How does a small protein grip a surface where oily and charged groups lie side by side? This site on an archaeal anthranilate synthase offers an aromatic ring, F106, among strands and loops carrying arginines (R104, R144), carboxylates (D108, E142) and amides (N109, Q118). A binder has to cover the nonpolar parts while finding partners for any polar groups it takes away from water.

The target sequence is: MSDTLLVDCYDSFTYNLYQQIGRLDREPKVVKNDEEIERILDMGFERIVFSPGPGKPEDSGVCRELVEETNKPILGVCLGHQVLVSQFKGKVVKGEPIHGKKDRIFHDNSSLFKDLPQGFQAGRYHSLIAQKIPSSFQKIAETRNKEIMAVRHRKKPLFGIQFHTESILTPLGDEIIKNFLQMEVV

The starting design, a 69-residue minibinder with three helices, is: MSFFEKMNRLVDEMEKYLNDDEIDELFDEQHQYFKENDGYGDDGDEDSQDKQIDVLYSLFQEAIAKKRR

Co-folded model of the target and the binder:
């Protein structure tokens, strides 16, 4: 039984993310983002992944409550990343819609990006992007055009990535997920 | 100057002389160097980040020297 809880934000990519986590560890426990917080907290888990999803970060259901109600590590993917930015008073704005674009990602080799090459390719599928991150977070990855692609909380084990680790356009996505799954909470 | 600023400035310079395939090759060479030489170091370590800039710069200089010949 996996120690990972995957919160499904009703996205078609969630199945691929589920399979990715299952290959690298064990099949995650899955809940929908409209599930009751108390039932989720009773399930037992050591880490959380928020899936991509449609809509705005404000419409992410239980994801916002989980950020408040637990100290477990959280990785937010696409919509899930935007939830973290928005909830801590960052700014998420509408950008040019992207429907599958490869971009080079430059990163600080910390956390999620331990031992990954600079300039790795990643797939992007989004219309919303972080314009300003909260002061409690730091940028840990960006594109050549300085678009924010990943963030981490300076003190809490909260991580967000704007791109899709589960996409075929992200060949090293497994390494990023593996880094999160193997992360020890300090 | 932050690591991101240093990297961005170096890549700006690389783009003046190298195409995307050549730049990808330099990043592959840089990665191979670190795989063979104790990895990238501790999480977020400034000395490791400075070494990344130095290695990439050296690879870049070698690449433009080869093109001039």
């Amino acid at each position: 039984m996996s120690d990972t809880l995957l919160v499904d934000c009703y996205d078609s990519f969630t199945y691929n993310l589920y399979q990715q986590i299952g290959r690298l560890d064990r099949e995650p426990k899955v809940v929908k983002n409209d599930e009751e917080i108390e039932r989720i907290l009773d399930m037992g888990f050591e880490r959380i992944v928020f899936s991509p999803g449609p809509g705005k970060p404000e419409d992410s259901g239980v994801c916002r409550e989980l950020v408040e109600e637990t100290n477990k590590p959280i990785l937010g993917v696409c919509l899930g990343h935007q939830v973290l930015v928005s909830q801590f008073k960052g700014k998420v704005v509408k950008g040019e819609p992207i429907h599958g674009k490869k971009d080079r990602i430059f990163h600080d080799n910390s956390s999620l990006f331990k031992d990954l090459p600079q300039g790795f390719q990643a797939g992007r599928y989004h219309s919303l992007i972080a314009q300003k991150i909260p002061s409690s977070f730091q940028k840990i990855a960006e594109t050549r055009n300085k678009e924010i692609m990943a963030v981490r909380h300076r003190k809490k084990p909260l991580f967000g990535i704007q791109f899709h680790t589960e996409s075929i356009l992200t060949p090293l996505g497994d390494e990023i997920i593996k880094n999160f799954l193997q992360m020890e909470v300090v | 100057m932050s690591f991101f600023e240093k990297m961005n400035r170096l890549v700006d310079e690389m783009e003046k002389y190298l195409n995307d395939d050549e730049i990808d090759e330099l990043f592959d060479e840089q990665h191979q160097y670190f795989k063979e030489n104790d990895g990238y170091g501790d999480d977020g370590d400034e000395d490791s980040q400075d070494k990344q800039i130095d290695v990439l710069y050296s690879l870049f200089q070698e690449a433009i020297a080869k093109k001039r010949r």

Every structure and every effect on binding described here comes from a computer model's assessment of the interface, with nothing measured. Each mutant is built on the best design so far and compared with it. Residues numbered above 100 belong to the target, and the rest to the binder.

What happens with D24W+H31M+Y40M, in helix 2 and the following loop?

Prediction: This mutant is predicted to bind far worse. D24 forms a salt bridge with target R104, H31 rests on P117, and Y40 lies against N109, D115 and L116. The replacements remove a charge and two rings from these spots, but the model cannot place the mutant reliably, so their separate effects are unknown.

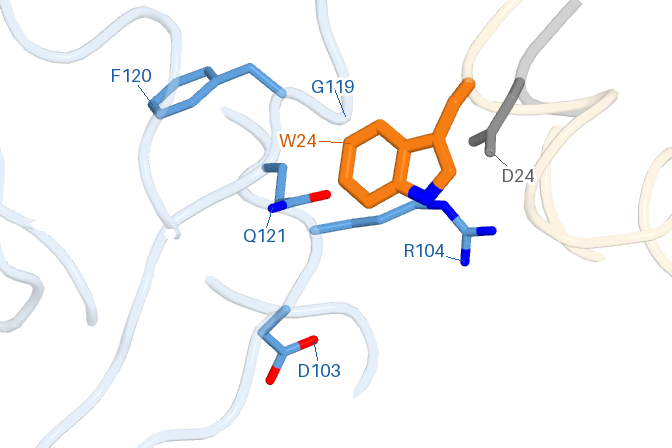
D24W near target R104 and Q121, with the old side chain gray, the new one orange and target residues blue. These views use one predicted model apiece and draw its polar contacts as dashes; the text counts only contacts that most of the models share.

How does E15K+Y40R fare, adding positive charge to helix 1 and the loop?

Prediction: Binding is predicted to be much worse, and no dependable pose emerges. E15 pairs with target R144, so a lysine there could turn attraction into repulsion. Losing the ring of Y40 may also contribute.

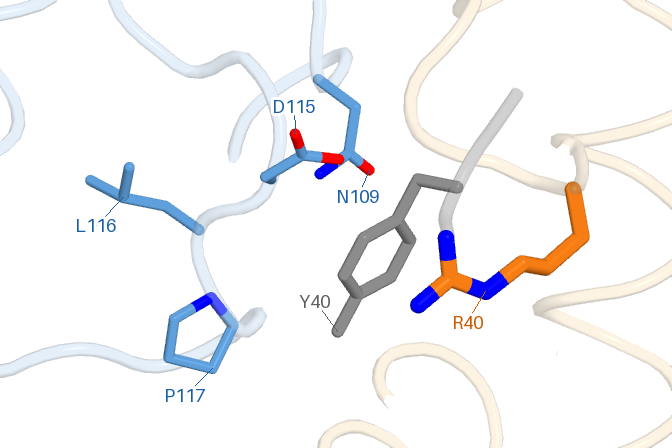
Y40R laid onto the earlier design's pose, beside target N109, D115, L116 and P117.

Can leucine stand in for two phenylalanines, as in F4L+F27L?

Prediction: The mutant is expected to bind far worse. F4, on helix 1, nestles among target F106, H107, D108 and the stretch from K139 to E142, whereas L4 reaches only F106, H107 and E142. On helix 2, F27 covers F106 and Q118, but L27 merely grazes the surface. Leucine is similarly greasy, so the likely shortfall is in size and shape.

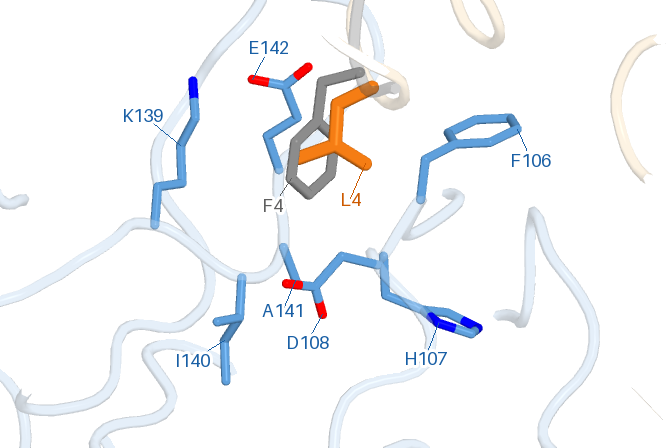
F4L among target F106, H107, D108 and K139 to E142.

What about F3M+M7R, both in helix 1?

Prediction: This pair is predicted to bind much worse. M3 loses the hold that F3 has on target Q118. R7 still lies against F106 and Q118, as methionine does, and adds a hydrogen bond to the H107 backbone, but binder V11 slips off F106. Partly burying a charge may cost more than the new bond returns.

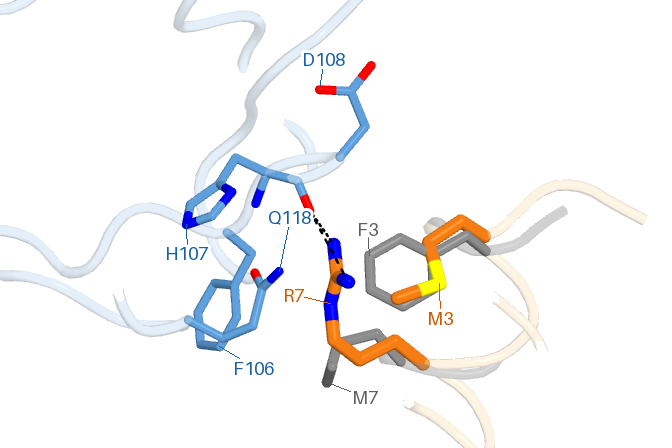
M7R and F3M beside target F106, H107, D108 and Q118.

Where does F3Y+F27L lead?

Prediction: It leads to far worse predicted binding. Y3 looks comfortable, touching target D108 and hydrogen bonding to Q118, while L27 again makes only glancing contact. The thinner packing at position 27 is the likelier problem, though the two replacements are not separated.

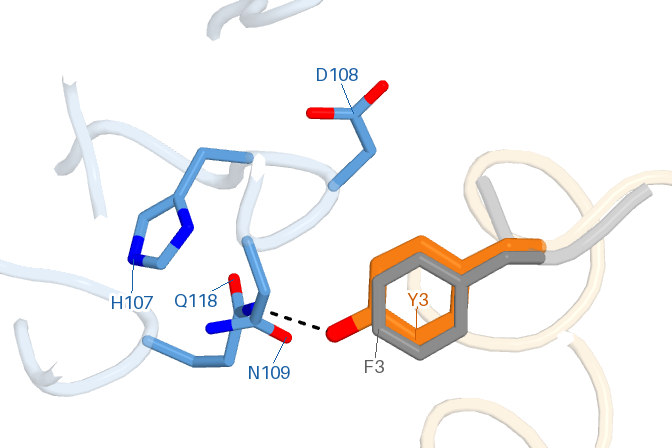
F3Y near target H107, D108, N109 and Q118.

And if the tyrosine goes one position along, in F4Y+F27L?

Prediction: This mutant, too, is predicted to bind far worse, with no reliable placement. The added hydroxyl may not fit where F4 meets target H107 and I140, but F27L could account for the decline by itself.

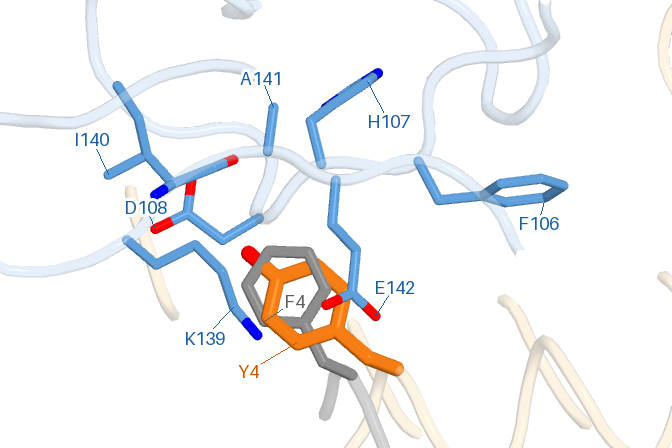
F4Y with target F106, H107, D108 and K139 to E142.

What does M7F+E15D do to helix 1?

Prediction: Modelled binding becomes much worse. Both positions keep their partners, F7 touching target F106 and Q118, and D15 pairing with R144. Nearby, however, F3 leaves Q118, V11 leaves F106, and N8 loses its hydrogen bond to the R144 backbone. A rigid ring in place of flexible methionine may nudge the helix out of position.

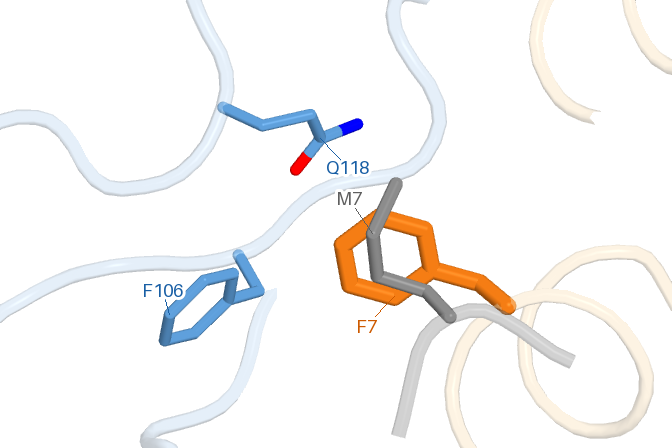
M7F against target F106 and Q118.

How does the design respond to F4L+N8K+Y40H?

Prediction: It is expected to bind far worse, and its pose becomes uncertain. The side chains at 4 and 40 both shrink, while N8, which bonds to the backbone of target R144, becomes a positive residue near R144 and K146. Any of these could be costly.

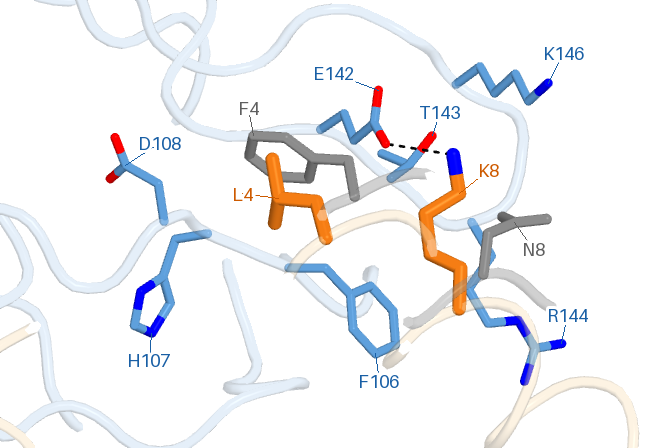
F4L and N8K with target F106, H107, D108 and E142 to R144.

What if Y40 is left alone, with F4V+N8K?

Prediction: Predicted binding is again far worse. There is no trustworthy structure to inspect, but valine is probably too short to span the surface F4 covers. Lysine at 8 remains a suspect as well.

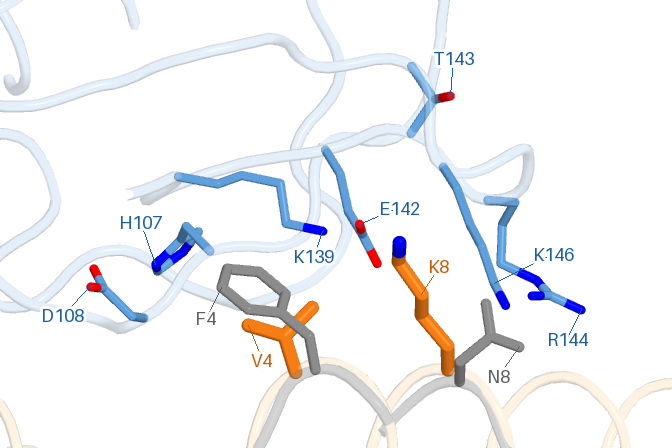
F4V and N8K laid onto the earlier design's pose, near target H107, E142, R144 and K146.

What comes of F4I+G39S+G41F, which also alters the loop?

Prediction: The model expects much worse binding and finds no convincing pose. Isoleucine lacks the flat face of F4. G39 only brushes target D115 and G41 has no lasting contact, but glycines allow unusual backbone angles, so replacing them could disturb Y40 between them.

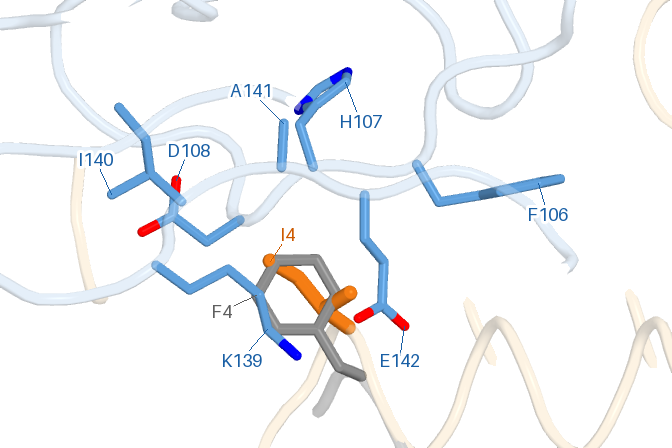
F4I beside target F106, H107, D108 and K139 to E142.

What is the effect of N8Q+E29K, in helices 1 and 2?

Prediction: This mutant is predicted to bind better, and both replacements are carried forward. Where N8 bonds only to the backbone of target R144, Q8 also hydrogen bonds to E142, the R144 side chain and the T143 backbone, and leans on R144 and K146. The extra methylene plausibly brings the amide within reach of these partners. Position 29 stays clear of the target, although an indirect contribution is possible.

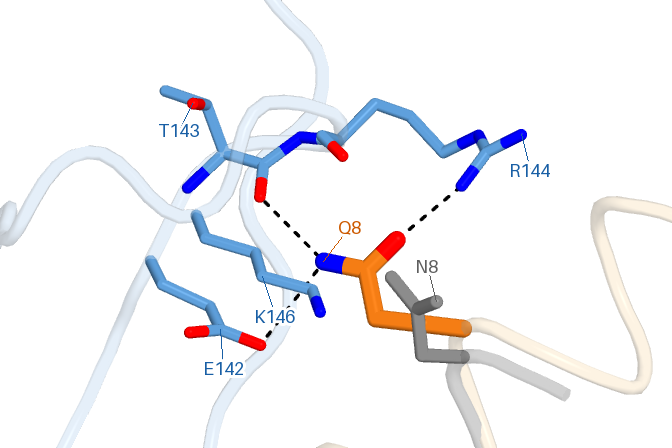
N8Q with target E142, T143, R144 and K146.

How do I23L+K35I, both on helix 2, compare?

Prediction: They are expected to bind better, and this mutant becomes the best design so far. The contacts don't explain why: L23 touches target R104 less than I23 does, and position 35 has no stable contact before or after. Leucine's greater liking for helices is one possible factor.

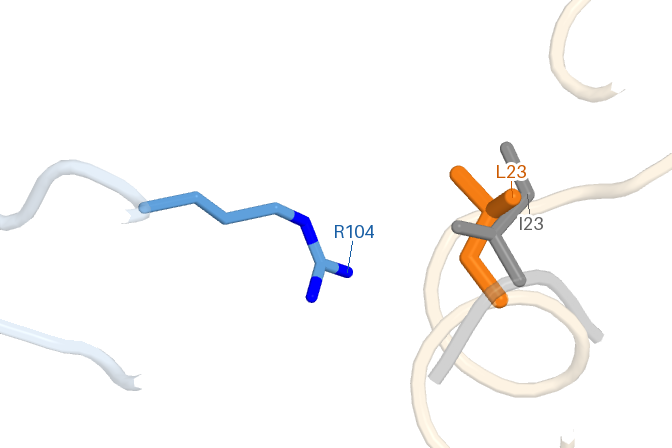
I23L next to target R104.

What follows from F4M+Y40F?

Prediction: The pair is predicted to bind far worse, with no dependable pose. Methionine puts a flexible chain where a rigid ring meets target H107, D108 and K139 to E142. F40 lacks only the hydroxyl of the tyrosine beside N109 and D115, which seems the milder change, though it is not tested alone.

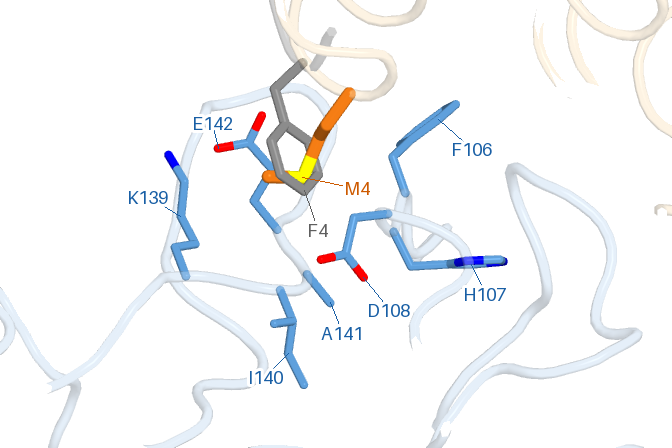
F4M among target F106, H107, D108 and K139 to E142.

How does Q8Y+Y40H turn out?

Prediction: Much worse binding is expected. Y8 keeps hydrogen bonds to target E142 and the T143 backbone and reaches F106, but gives up the bond to R144 and the contact with K146. Binder F4 comes away from K139 and I140, suggesting that the bulky tyrosine displaces its neighbor. Meanwhile H40 loses N109 and hardly meets D115.

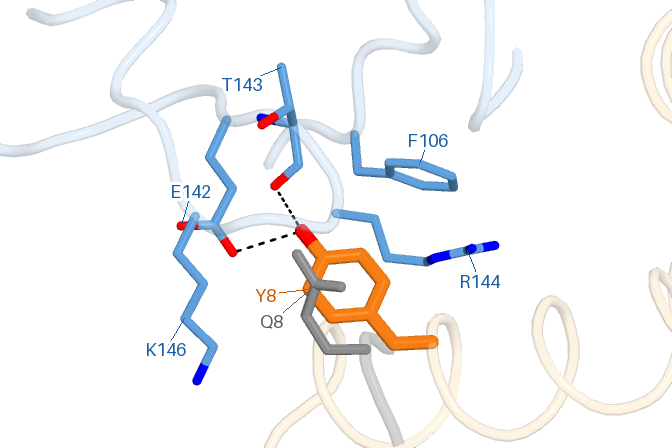
Q8Y with target F106, E142, T143, R144 and K146.

What about M7I+Q8H+G39A?

Prediction: The trio is predicted to bind better, and all three are kept. I7 takes over methionine's contacts with target F106 and Q118. H8 gives up the T143 backbone but still hydrogen bonds to E142 and R144, touches K146, and adds packing against F106. Its compact ring can both donate and accept hydrogen bonds, which may suit this mixed patch. A39 is off the target, while binder F3 regains Q118 and Q49 bonds to the D108 backbone. The credit cannot be divided among the replacements.

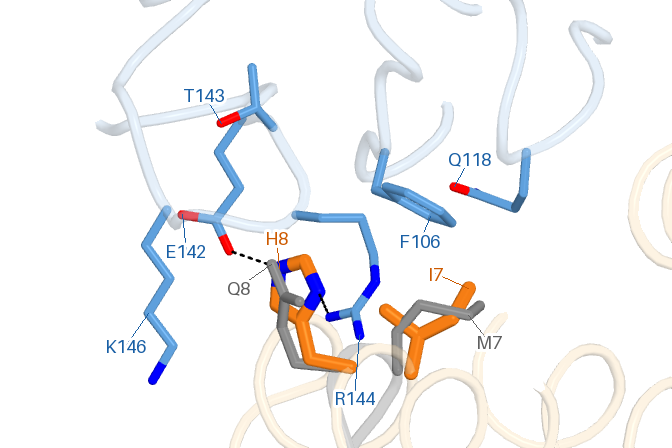
Q8H and M7I with target F106, Q118, E142, R144 and K146.

What happens when the acidic residues change, in D12Q+E15D+D24N?

Prediction: Modelled binding stays about the same, and the replacements are not adopted. Q12 loses the salt bridge to target R144, D15 preserves its own, and N24 trades a salt bridge with R104 for a hydrogen bond. H8 also swaps its bonds to E142 and the R144 side chain for one to the R144 backbone. The charges at 12 and 24 appear dispensable here, perhaps because exposed ion pairs compete with water.

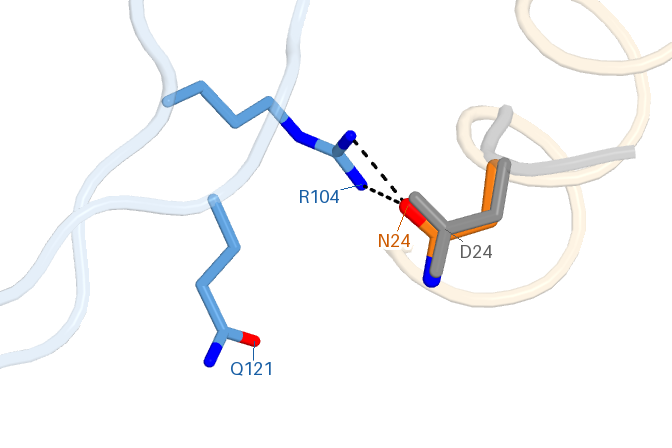
D24N near target R104 and Q121.

Where does E15Y+F27H+H31R take the design?

Prediction: It is predicted to bind far worse, and the binder shifts on the target. Y15 abandons R144 for R104. H27 leaves the patch of R104, F106, Q118 and G119 for the D115 to P117 loop, and R31 moves from L116 and P117 to D115. Losing both a charge pair and a large nonpolar ring may let the binder slide.

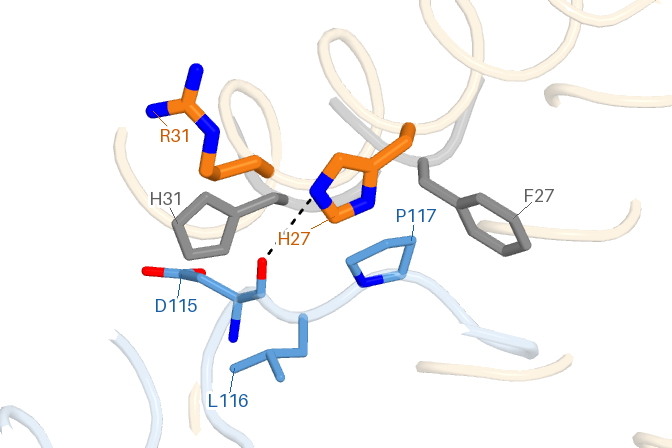
F27H and H31R near target D115, L116 and P117, with the old binder laid onto the new pose.

What does I7L+H8Q+D20A do?

Prediction: Expected binding is much worse, and the model cannot settle on a pose. Glutamine at 8 has already served in an improved design, so suspicion falls more on the other two. Leucine may fit differently against target F106 and Q118. D20 bonds to R104 through its backbone, which alanine retains, but the lost carboxylate may matter for attracting R104 or stabilizing helix 2.

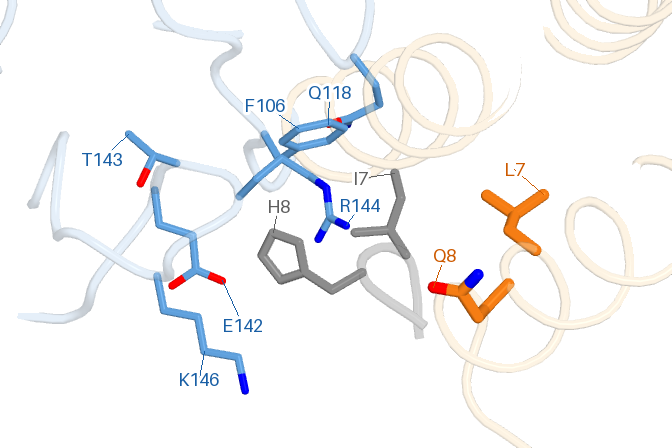
H8Q and I7L laid onto the earlier design's pose, near target F106, Q118, E142 and R144.

The best design overall carries M7I+N8H+I23L+E29K+K35I+G39A. It is predicted to bind far better than the starting design, with a confidently modelled interface.

Its sequence is: MSFFEKIHRLVDEMEKYLNDDELDELFDKQHQYFIENDAYGDDGDEDSQDKQIDVLYSLFQEAIAKKRR

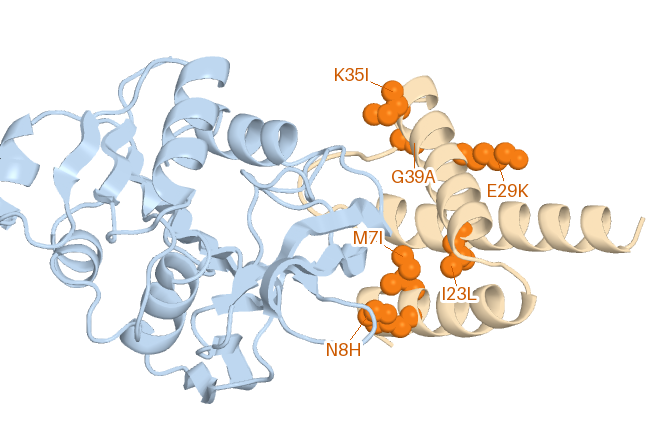
The final complex, with the target pale blue, the binder pale orange and side chains that differ from the start as orange spheres.

So what does this target want? The predictions favor phenylalanine at binder position 4, against target H107, D108 and K139 to E142, and at 27, over F106 and Q118. Tyrosine is favored at 40, beside N109 and D115. Every mutant altering any of these is predicted to bind far worse, though each carries other replacements too. Between the phenylalanines, isoleucine or methionine at 7 and valine at 11 cover F106, while position 8 does best with histidine or glutamine, reaching E142 and R144.

Around this core, the predictions favor keeping an acid at 15 for R144, along with D20 near R104 and H31 on P117, while the charges at 12 and 24 look negotiable. They argue against smaller side chains at 4 and 27, bulky rings at 7 and 8, and new positive charges facing the target at 7, 8, 15 or 40.